# Reshaping a minibinder against a putative Piroplasmida N-acetyltransferase

A helical phenylalanine, with a lysine, a tyrosine and a leucine close around it, marked the site on this target, a putative N-acetyltransferase from Piroplasmida. Against it lay a 64-residue minibinder of three helices.

Target sequence: MIYSRRANIYDLVSLSDCNLVNVIENYQMKYYFYHLLSWPHLTNITTNNRGRVCGYSMSKLEEDKNKSGHVTAVGVLRSFRNLGIATKVIKQTHNAMNKVYDCDCTYLYVRVTNWAAYSLYKYLGYFVDEVSKEYFHDKEDAYSMKLIFKNNL

Starting binder sequence: MLKKDKEILLELLKETLEKQPDNYKEIENTLLEMAKESGDEEMIKEFKEVFKEFKEKVKKEKKQ

Here is the predicted structure of the unmutated complex.
């Protein structure tokens, strides 16, 4: 069984073992702590029945964009891929963006060559908003992808 | 938690409080809840000391 919950500060030390679809430069512990301190509801993990972290999603609010989230990182252990773990933890994060932080939409950046991540976000309803040239440290372009939340009354 | 990770967290907490002084109550409640849930009494003490020092600094600055 796979369980999803908010990350604790103690969970963050386990995230280095997750095999990731996303960018490696997001692994410094200071960056993980920054996200959890600033937006406690926007870092979420998935655990197995023994409490082992199988996946995570880490997000923040955009400082310069009104009511907008930003998905910073997503990781899933290689042995747990293709079980819908990324979908589950990302959807929990989207709900928190919308319900806790009053966001209307969210953004993320994905390498134009990362077909697996691109396909996942398209499946989740993201669309390409623009191409950010030389966005990454190695000068690879990024798709800036956007998801608009459906608000319920 | 490793000693190096604890030091990084505490220094970042002090920096965060300097940048977001009006949000300290929410941050304090969240961190103490996480440490209590994990049974980390040493970290509870460390967090309380950081917030005590921060609150004393804020109080002094408001009276000036």
């Amino acid at each position: 069984m796979i369980y999803s919950r908010r990350a604790n500060i103690y969970d963050l030390v386990s995230l280095s073992d997750c095999n990731l679809v996303n960018v490696i430069e997001n692994y410094q512990m200071k960056y993980y702590f920054y996200h959890l301190l600033s937006w406690p509801h926007l870092t979420n993990i998935t655990t197995n029945n023994r409490g082992r972290v199988c996946g995570y999603s880490m997000s923040k609010l955009e400082e310069d964009k009104n009511k907008s989230g930003h998905v910073t990182a997503v990781g899933v252990l290689r042995s747990f891929r293709n079980l819908g773990i990324a979908t589950k933890v990302i959807k929990q994060t989207h709900n928190a963006m919308n319900k806790v932080y009053d966001c209307d939409c969210t953004y993320l950046y994905v390498r134009v060559t990362n077909w697996a991540a691109y396909s996942l976000y398209k499946y989740l309803g993201y669309f390409v908003d623009e191409v950010s040239k030389e966005y990454f440290h190695d000068k690879e372009d990024a798709y800036s992808m956007k998801l608009i939340f459906k608000n319920n009354l | 938690m490793l000693k190096k990770d604890k030091e990084i967290l505490l220094e970042l907490l002090k920096e965060t409080l300097e940048k977001q002084p009006d949000n300290y109550k929410e941050i304090e409640n969240t961190l103490l809840e996480m440490a209590k849930e994990s049974g980390d009494e040493e970290m509870i003490k460390e967090f309380k000391e950081v917030f005590k020092e921060f609150k004393e600094k804020v109080k002094k600055e408001k009276k000036q």

All structures and outcomes here came from computation, and none was measured in an experiment.

The binder's first helix crossed that phenylalanine, target Phe33, and its neighbors Lys30, Tyr34 and Leu37. The binder's N-terminus, second helix, following loop and third helix gathered around target Ile9 and Tyr10. Each variant was made from, and compared with, the best design so far, called the incumbent.

## I8L

The replacement I8L left predicted binding essentially unchanged. In the binder's first helix, Ile8 rested against target Lys30 and Phe33, and leucine kept both while also reaching target Met29. The two side chains share size and hydrophobicity, so branching seemed to matter little here. The starting design remained the incumbent.

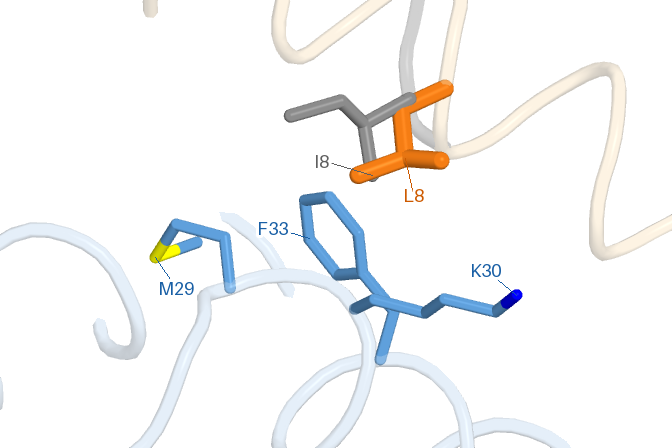
I8L is shown with the old side chain in gray, the new one in orange, and target Met29, Lys30 and Phe33 in blue. Dashes in these pictures mark polar contacts in a single prediction; the text counts only contacts that most of the models share.

## M1L/E37S/D40M

Together, M1L/E37S/D40M were computed to be unfavorable. Binder Met1 had covered target Ile9 and Tyr10, binder Glu37 had grazed target Asn8, and the binder's loop residue Asp40 had hydrogen-bonded to target Tyr10. The variant could not be placed reliably, so its contacts were unknown. Losing the Asp40 carboxylate was one plausible cause, though the replacements could not be separated.

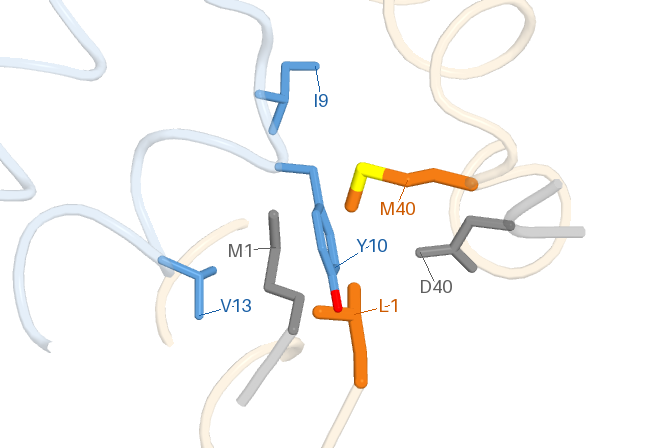
M1L and D40M appear beside target Ile9, Tyr10 and Val13.

## L12Y

With L12Y, the binder was less likely to bind, by the model. Its Leu12, in the first helix, had nestled among target Lys30, Phe33, Tyr34 and Leu37. No dependable arrangement emerged with tyrosine, suggesting that a large, rigid ring was hard to fit between those side chains.

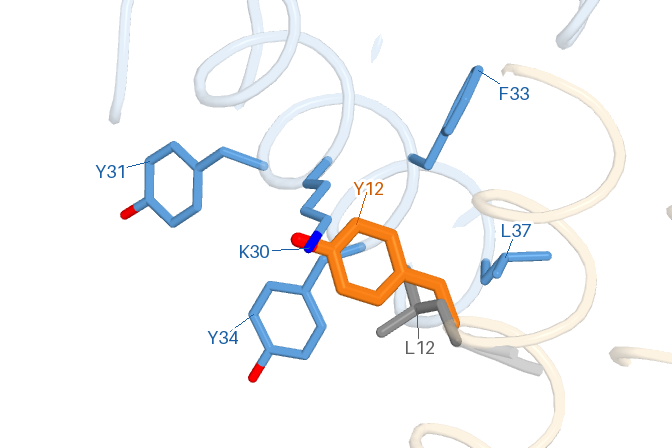
L12Y is drawn among target Lys30, Tyr31, Phe33, Tyr34 and Leu37.

## E15L/F47Y

Predicted binding was weaker for E15L/F47Y. Binder Glu15 had formed a salt bridge with target Lys30, while Phe47, in the binder's third helix, had leaned on target Ile9. The new geometry was uncertain. Leucine cannot pair with a charge, and tyrosine would bring a hydroxyl to a nonpolar contact, so either could have been costly.

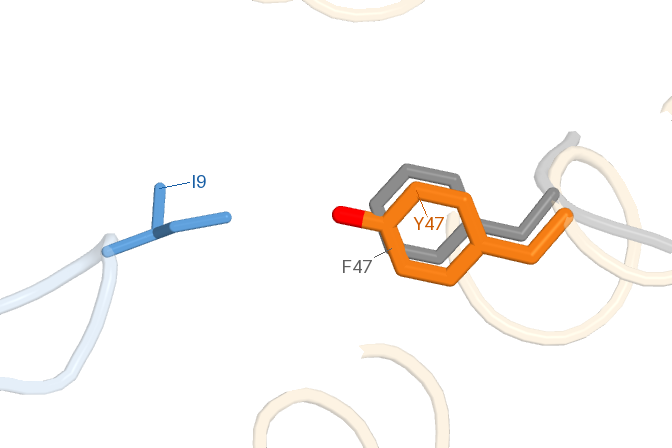
F47Y is shown next to target Ile9.

## D5L/E37I/D40Y

The combination D5L/E37I/D40Y was predicted to diminish binding. Binder Asp5 had only brushed target Val13, Met29 and Phe33, and binder Glu37 had been similarly peripheral at target Asn8. The best-defined interaction at stake was the hydrogen bond from binder Asp40 to target Tyr10. Without a trustworthy complex, any benefit from leucine at position 5 could not be seen.

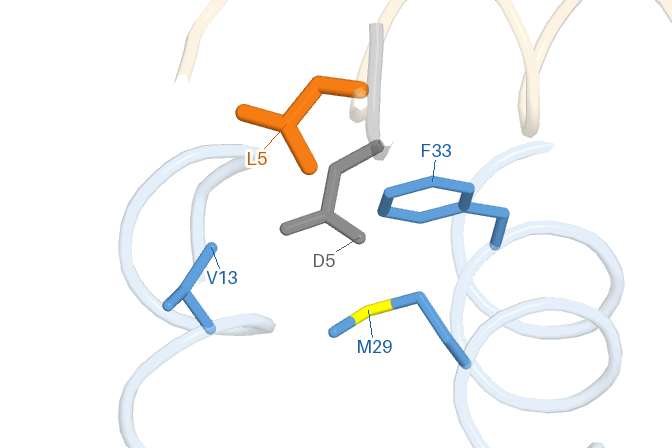
D5L appears with target Val13, Met29 and Phe33.

## I27L/E37K/D40M

The model rated I27L/E37K/D40M less likely to bind. In the binder's second helix, Ile27 and Glu37 had made glancing contact with target Leu37 and Asn8, respectively. The variant's position was unresolved. Methionine again removed the carboxylate that engaged target Tyr10, although the charge reversal at binder position 37 may also have contributed.

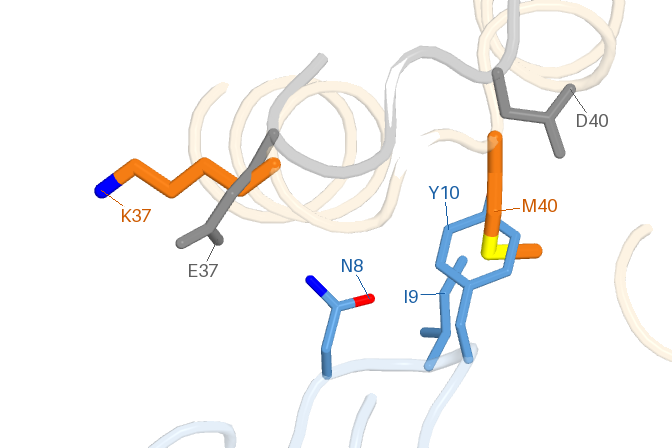
D40M and E37K are overlaid on the earlier design's pose, with target Asn8, Ile9 and Tyr10.

## E37G/D40E/M43R

For E37G/D40E/M43R, the computed effect was unfavorable. Binder Asp40 had held target Tyr10, with binder Met43 at the fringe of the same residue, and no reliable contacts could be assigned afterward. Glutamate kept the charge but lengthened its reach, glycine could have loosened the second helix, and arginine added a bulky cation to the third. An acid at position 40 was not enough to offset the other changes.

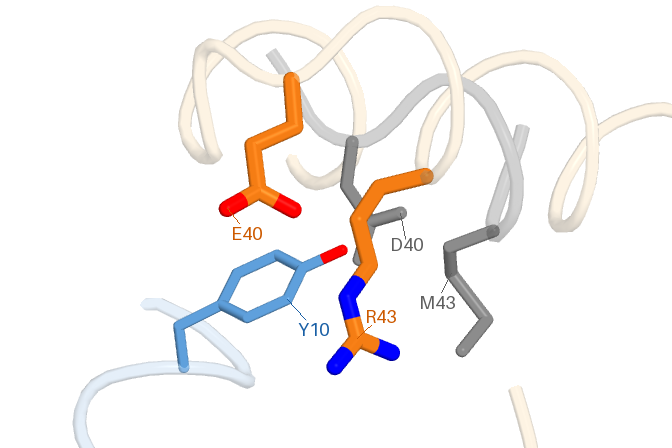
M43R and D40E are superimposed on the earlier design's pose near target Tyr10.

## E15M/M43P

The pair E15M/M43P weakened predicted binding. Methionine could not preserve the salt bridge from binder Glu15 to target Lys30. Proline, replacing a binder residue that had skimmed target Tyr10, lacks the backbone amide hydrogen and may have disturbed the third helix. Both explanations were inferences, since the model settled on no clear complex.

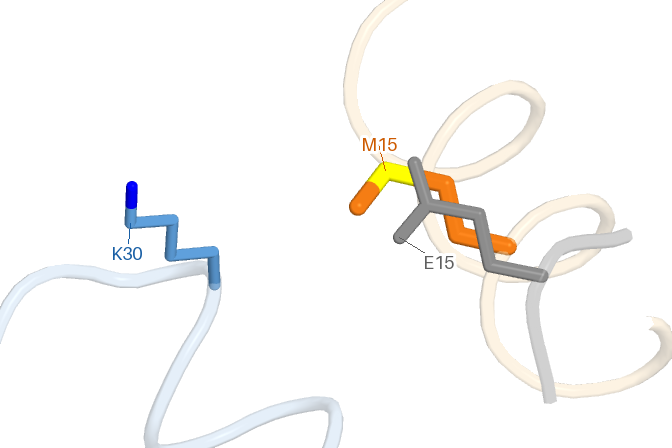
E15M is drawn beside target Lys30.

## M1I

On its own, M1I was computed to be unfavorable. The binder's terminal methionine had lain across target Ile9 and Tyr10, whereas the isoleucine variant had no convincing placement. A long, flexible side chain may have reached this patch more easily than a branched one, which would also fit the earlier variant containing M1L.

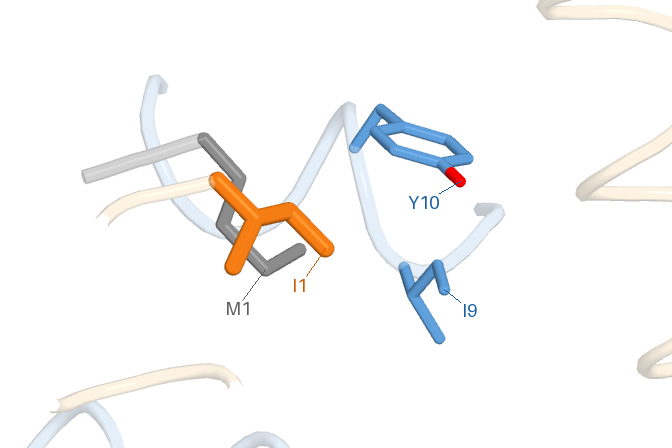
M1I appears with target Ile9 and Tyr10.

## F47K

The replacement F47K was predicted to diminish binding. Binder Phe47 had offered target Ile9 a broad nonpolar face, and with lysine the docking became uncertain. Burying a charge against an aliphatic side chain is expensive, and the binder's own helix packing might also have suffered. The starting design was still the incumbent.

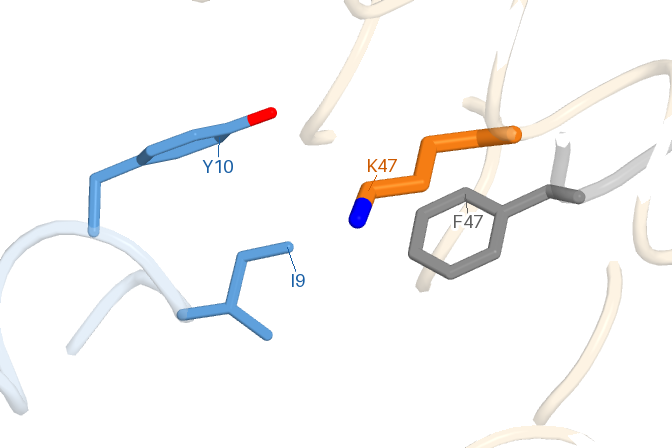
F47K is overlaid on the earlier design's pose beside target Ile9 and Tyr10.

## L12Q/S38R

Predicted binding was far stronger with L12Q/S38R. Binder Gln12 occupied the same space as leucine, among target Lys30, Phe33, Tyr34 and Leu37. Slimmer and more flexible than the tyrosine tried earlier, it may have suited these partly polar surroundings. In the second helix, binder Arg38 kept serine's contact with target Tyr10 and added a salt bridge to target Asp11, despite approaching the positive charge of target Arg5.

Elsewhere, binder Leu9 reached target Ile9, binder Leu13 met target Leu37, and binder Gln20 hydrogen-bonded to target Ser38. This suggested closer seating along the first helix, though neither replacement could be credited alone. Both were carried forward in the new incumbent.

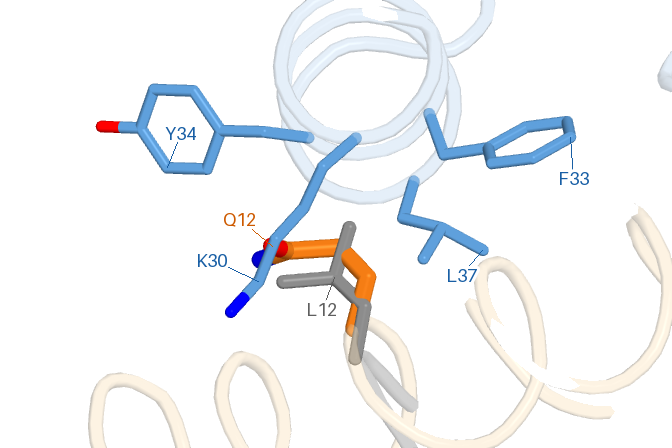
L12Q is shown among target Lys30, Phe33, Tyr34 and Leu37.

## I8V/L9M/L13F

By the model, I8V/L9M/L13F was far less likely to bind. Binder Val8 retained the contacts with target Met29, Lys30 and Phe33. However, binder Met9 kept target Phe33 while losing Ile9, and binder Phe13 only grazed target Leu37, where leucine had fitted closely. Packing gained in the incumbent was thus undone, suggesting that this face of the first helix depended on shape as well as hydrophobicity.

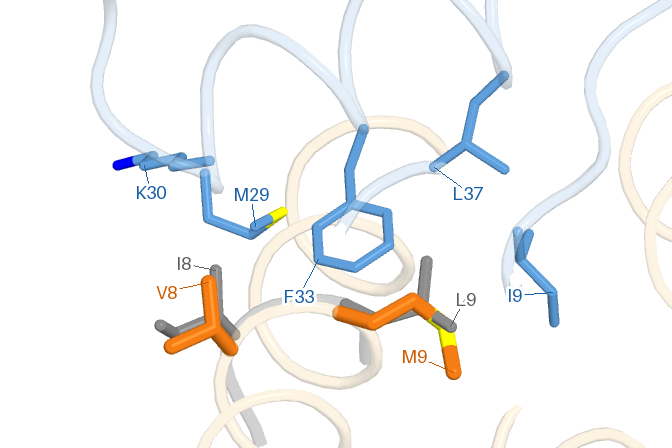
I8V and L9M appear with target Ile9, Met29, Lys30, Phe33 and Leu37.

## L9K/F47E

The pair L9K/F47E was computed to be strongly unfavorable. Binder Leu9 had spanned target Ile9 and Phe33, and binder Phe47 had supported the same isoleucine. The variant yielded no credible complex. Both replacements put charges where nonpolar surfaces had met, probably making it costly to exclude water there.

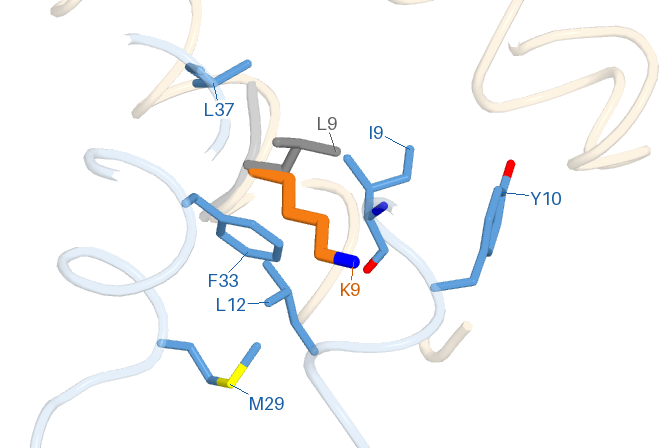
L9K is superimposed on the earlier design's pose with target Ile9, Tyr10, Leu12, Met29, Phe33 and Leu37.

## D5M/Q20H/D22Q

The combination D5M/Q20H/D22Q was predicted to boost binding. Where aspartate had hardly engaged the surface, binder Met5 settled onto target Leu12, Val13 and Met29, a nonpolar patch chemically better suited to an uncharged side chain.

In the binder's loop, His20 hydrogen-bonded to target Tyr34, replacing glutamine's bond to target Ser38, while position 22 had no lasting contact before or after. Binder Lys19 also gained a hydrogen bond to target Tyr34 and a salt bridge to target Glu63. The gain could have come from the packing, the polar network or both. This variant became the incumbent.

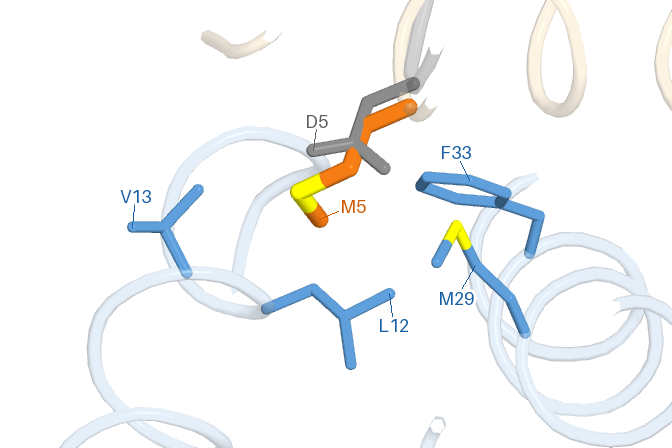
D5M is drawn with target Leu12, Val13, Met29 and Phe33.

## E11A/I27L

The computed effect of E11A/I27L was about neutral. Alanine removed the salt bridge between binder Glu11 and target Lys30, while binder Leu27 met target Leu37 more fully than isoleucine had. Binder Met1 and Gln12 gained packing against target Val13 and Leu37, respectively, but binder Ile8 lost target Met29, and binder Lys19 lost its hydrogen bond to target Tyr34. Gains and losses may have canceled, and neither replacement was kept.

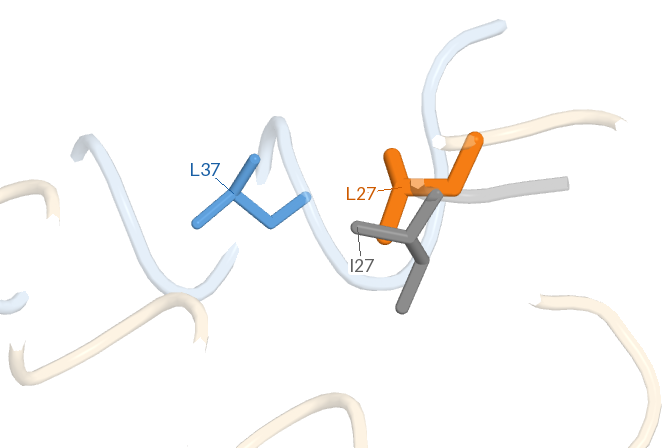
I27L is shown beside target Leu37.

## N23H

With N23H, predicted binding was weaker. Neither asparagine nor histidine at this binder loop position touched the target consistently, so the contacts did not explain the result. An effect on the turn between the first two helices was possible.

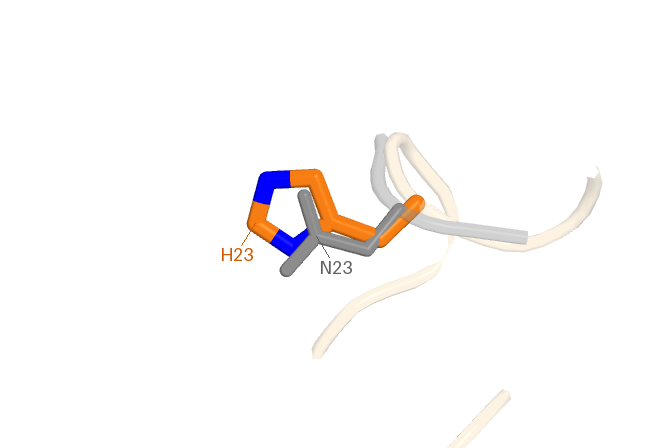
N23H is shown with no target residue near enough to be drawn.

## L9W

The replacement L9W was computed to be unfavorable. Tryptophan kept leucine's contacts with target Ile9 and Phe33 and extended to target Tyr10 and Met29. Binder Thr16 and Leu31 gained packing against target Tyr34 and Phe33, respectively, and binder Glu37 hydrogen-bonded to target Asn8.

However, binder Met1 came away from target Ile9 and Tyr10, and binder Lys4 lost a hydrogen bond to target Asn26. The large indole seemed to have displaced the binder's N-terminus, a reminder to check what a bigger side chain costs its neighbors. Leucine was retained.

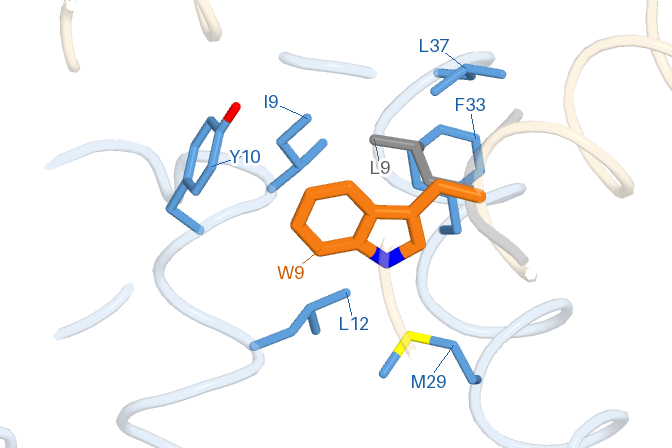
L9W appears among target Ile9, Tyr10, Leu12, Met29, Phe33 and Leu37.

## M34Q

By the model, M34Q made the design more likely to bind. Met34, in the binder's second helix, had rested on target Asn8 and Ile9. Glutamine stayed against target Asn8 and formed a hydrogen bond to the backbone of target Ile9, while binder Gln12 gained packing against target Leu37. With a reach similar to methionine's, the amide probably satisfied a backbone group that methionine could only cover. This variant became the incumbent.

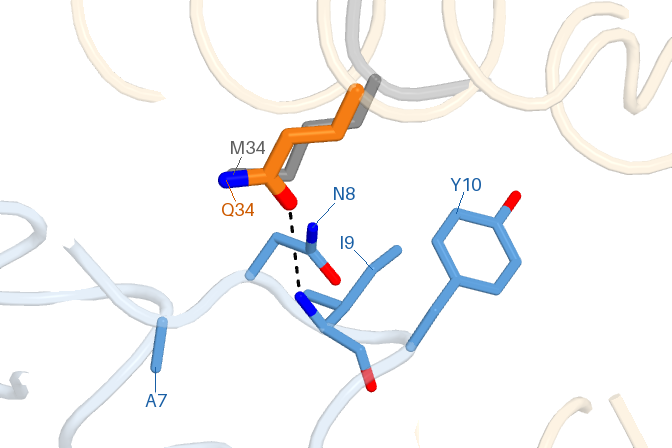
M34Q is drawn with target Ala7, Asn8, Ile9 and Tyr10.

## T16S/K19Q/Q34Y

Predicted binding was much weaker for T16S/K19Q/Q34Y. Binder Tyr34 lay against target Asn8 and Ile9 but lacked glutamine's backbone hydrogen bond. Binder Gln19 merely brushed target Tyr34, giving up lysine's packing and hydrogen bond there and its salt bridge to target Glu63. Binder position 16 remained marginal as serine.

Binder Met5 also lost target Leu12, and binder Leu9 and Gln12 lost target Leu37. Removing polar anchors on both sides of the site may have loosened the packing between them. The incumbent was kept.

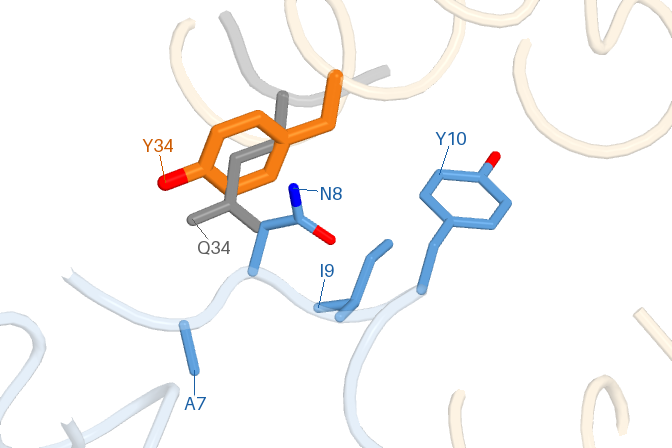
Q34Y is shown beside target Ala7, Asn8, Ile9 and Tyr10.

## D5M/L12Q/Q20H/D22Q/M34Q/S38R

The best design overall combined L12Q/S38R, D5M/Q20H/D22Q and M34Q. Its predicted binding was far stronger than that of the starting design, and its interface was modeled with confidence.

Final binder sequence: MLKKMKEILLEQLKETLEKHPQNYKEIENTLLEQAKERGDEEMIKEFKEVFKEFKEKVKKEKKQ

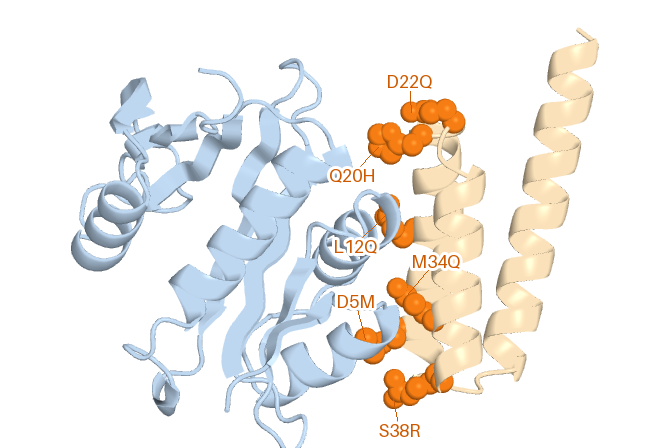
The whole final complex shows the target in pale blue, the binder in pale orange, and side chains that differ from the start as orange spheres.

## What the predictions favored at this site

The predictions favored a hydrophobic center built mostly from moderately sized side chains. Binder Met5 covered target Leu12, Val13 and Met29, and binder position 8 accepted isoleucine or leucine beside target Phe33. Binder Leu9, Leu13, Leu31 and Phe47 together covered target Ile9, Phe33 and Leu37, with flexible binder Met1 over target Ile9 and Tyr10. The slender glutamine at binder position 12 and the arginine at 38 were favored as a pair.

Around that center, the model favored specific polar partners: binder Gln34 for the backbone of target Ile9, binder Asp40 for target Tyr10, binder Lys19 for target Tyr34 and Glu63, and binder Glu11 and Glu15 for target Lys30. Of these, only Gln34 was tested alone, and Glu11 appeared dispensable alongside I27L. The binder's Arg38 salt bridge and His20 hydrogen bond did not persist in the final complex, so they were less certain guides.

The predictions argued against large aromatic rings at binder positions 9 and 12, branching at 1, charge at 47 and histidine at 23. On the less direct evidence of combined replacements, they also discouraged a charge at position 9 and the loss of binder Glu15, Lys19 or Asp40.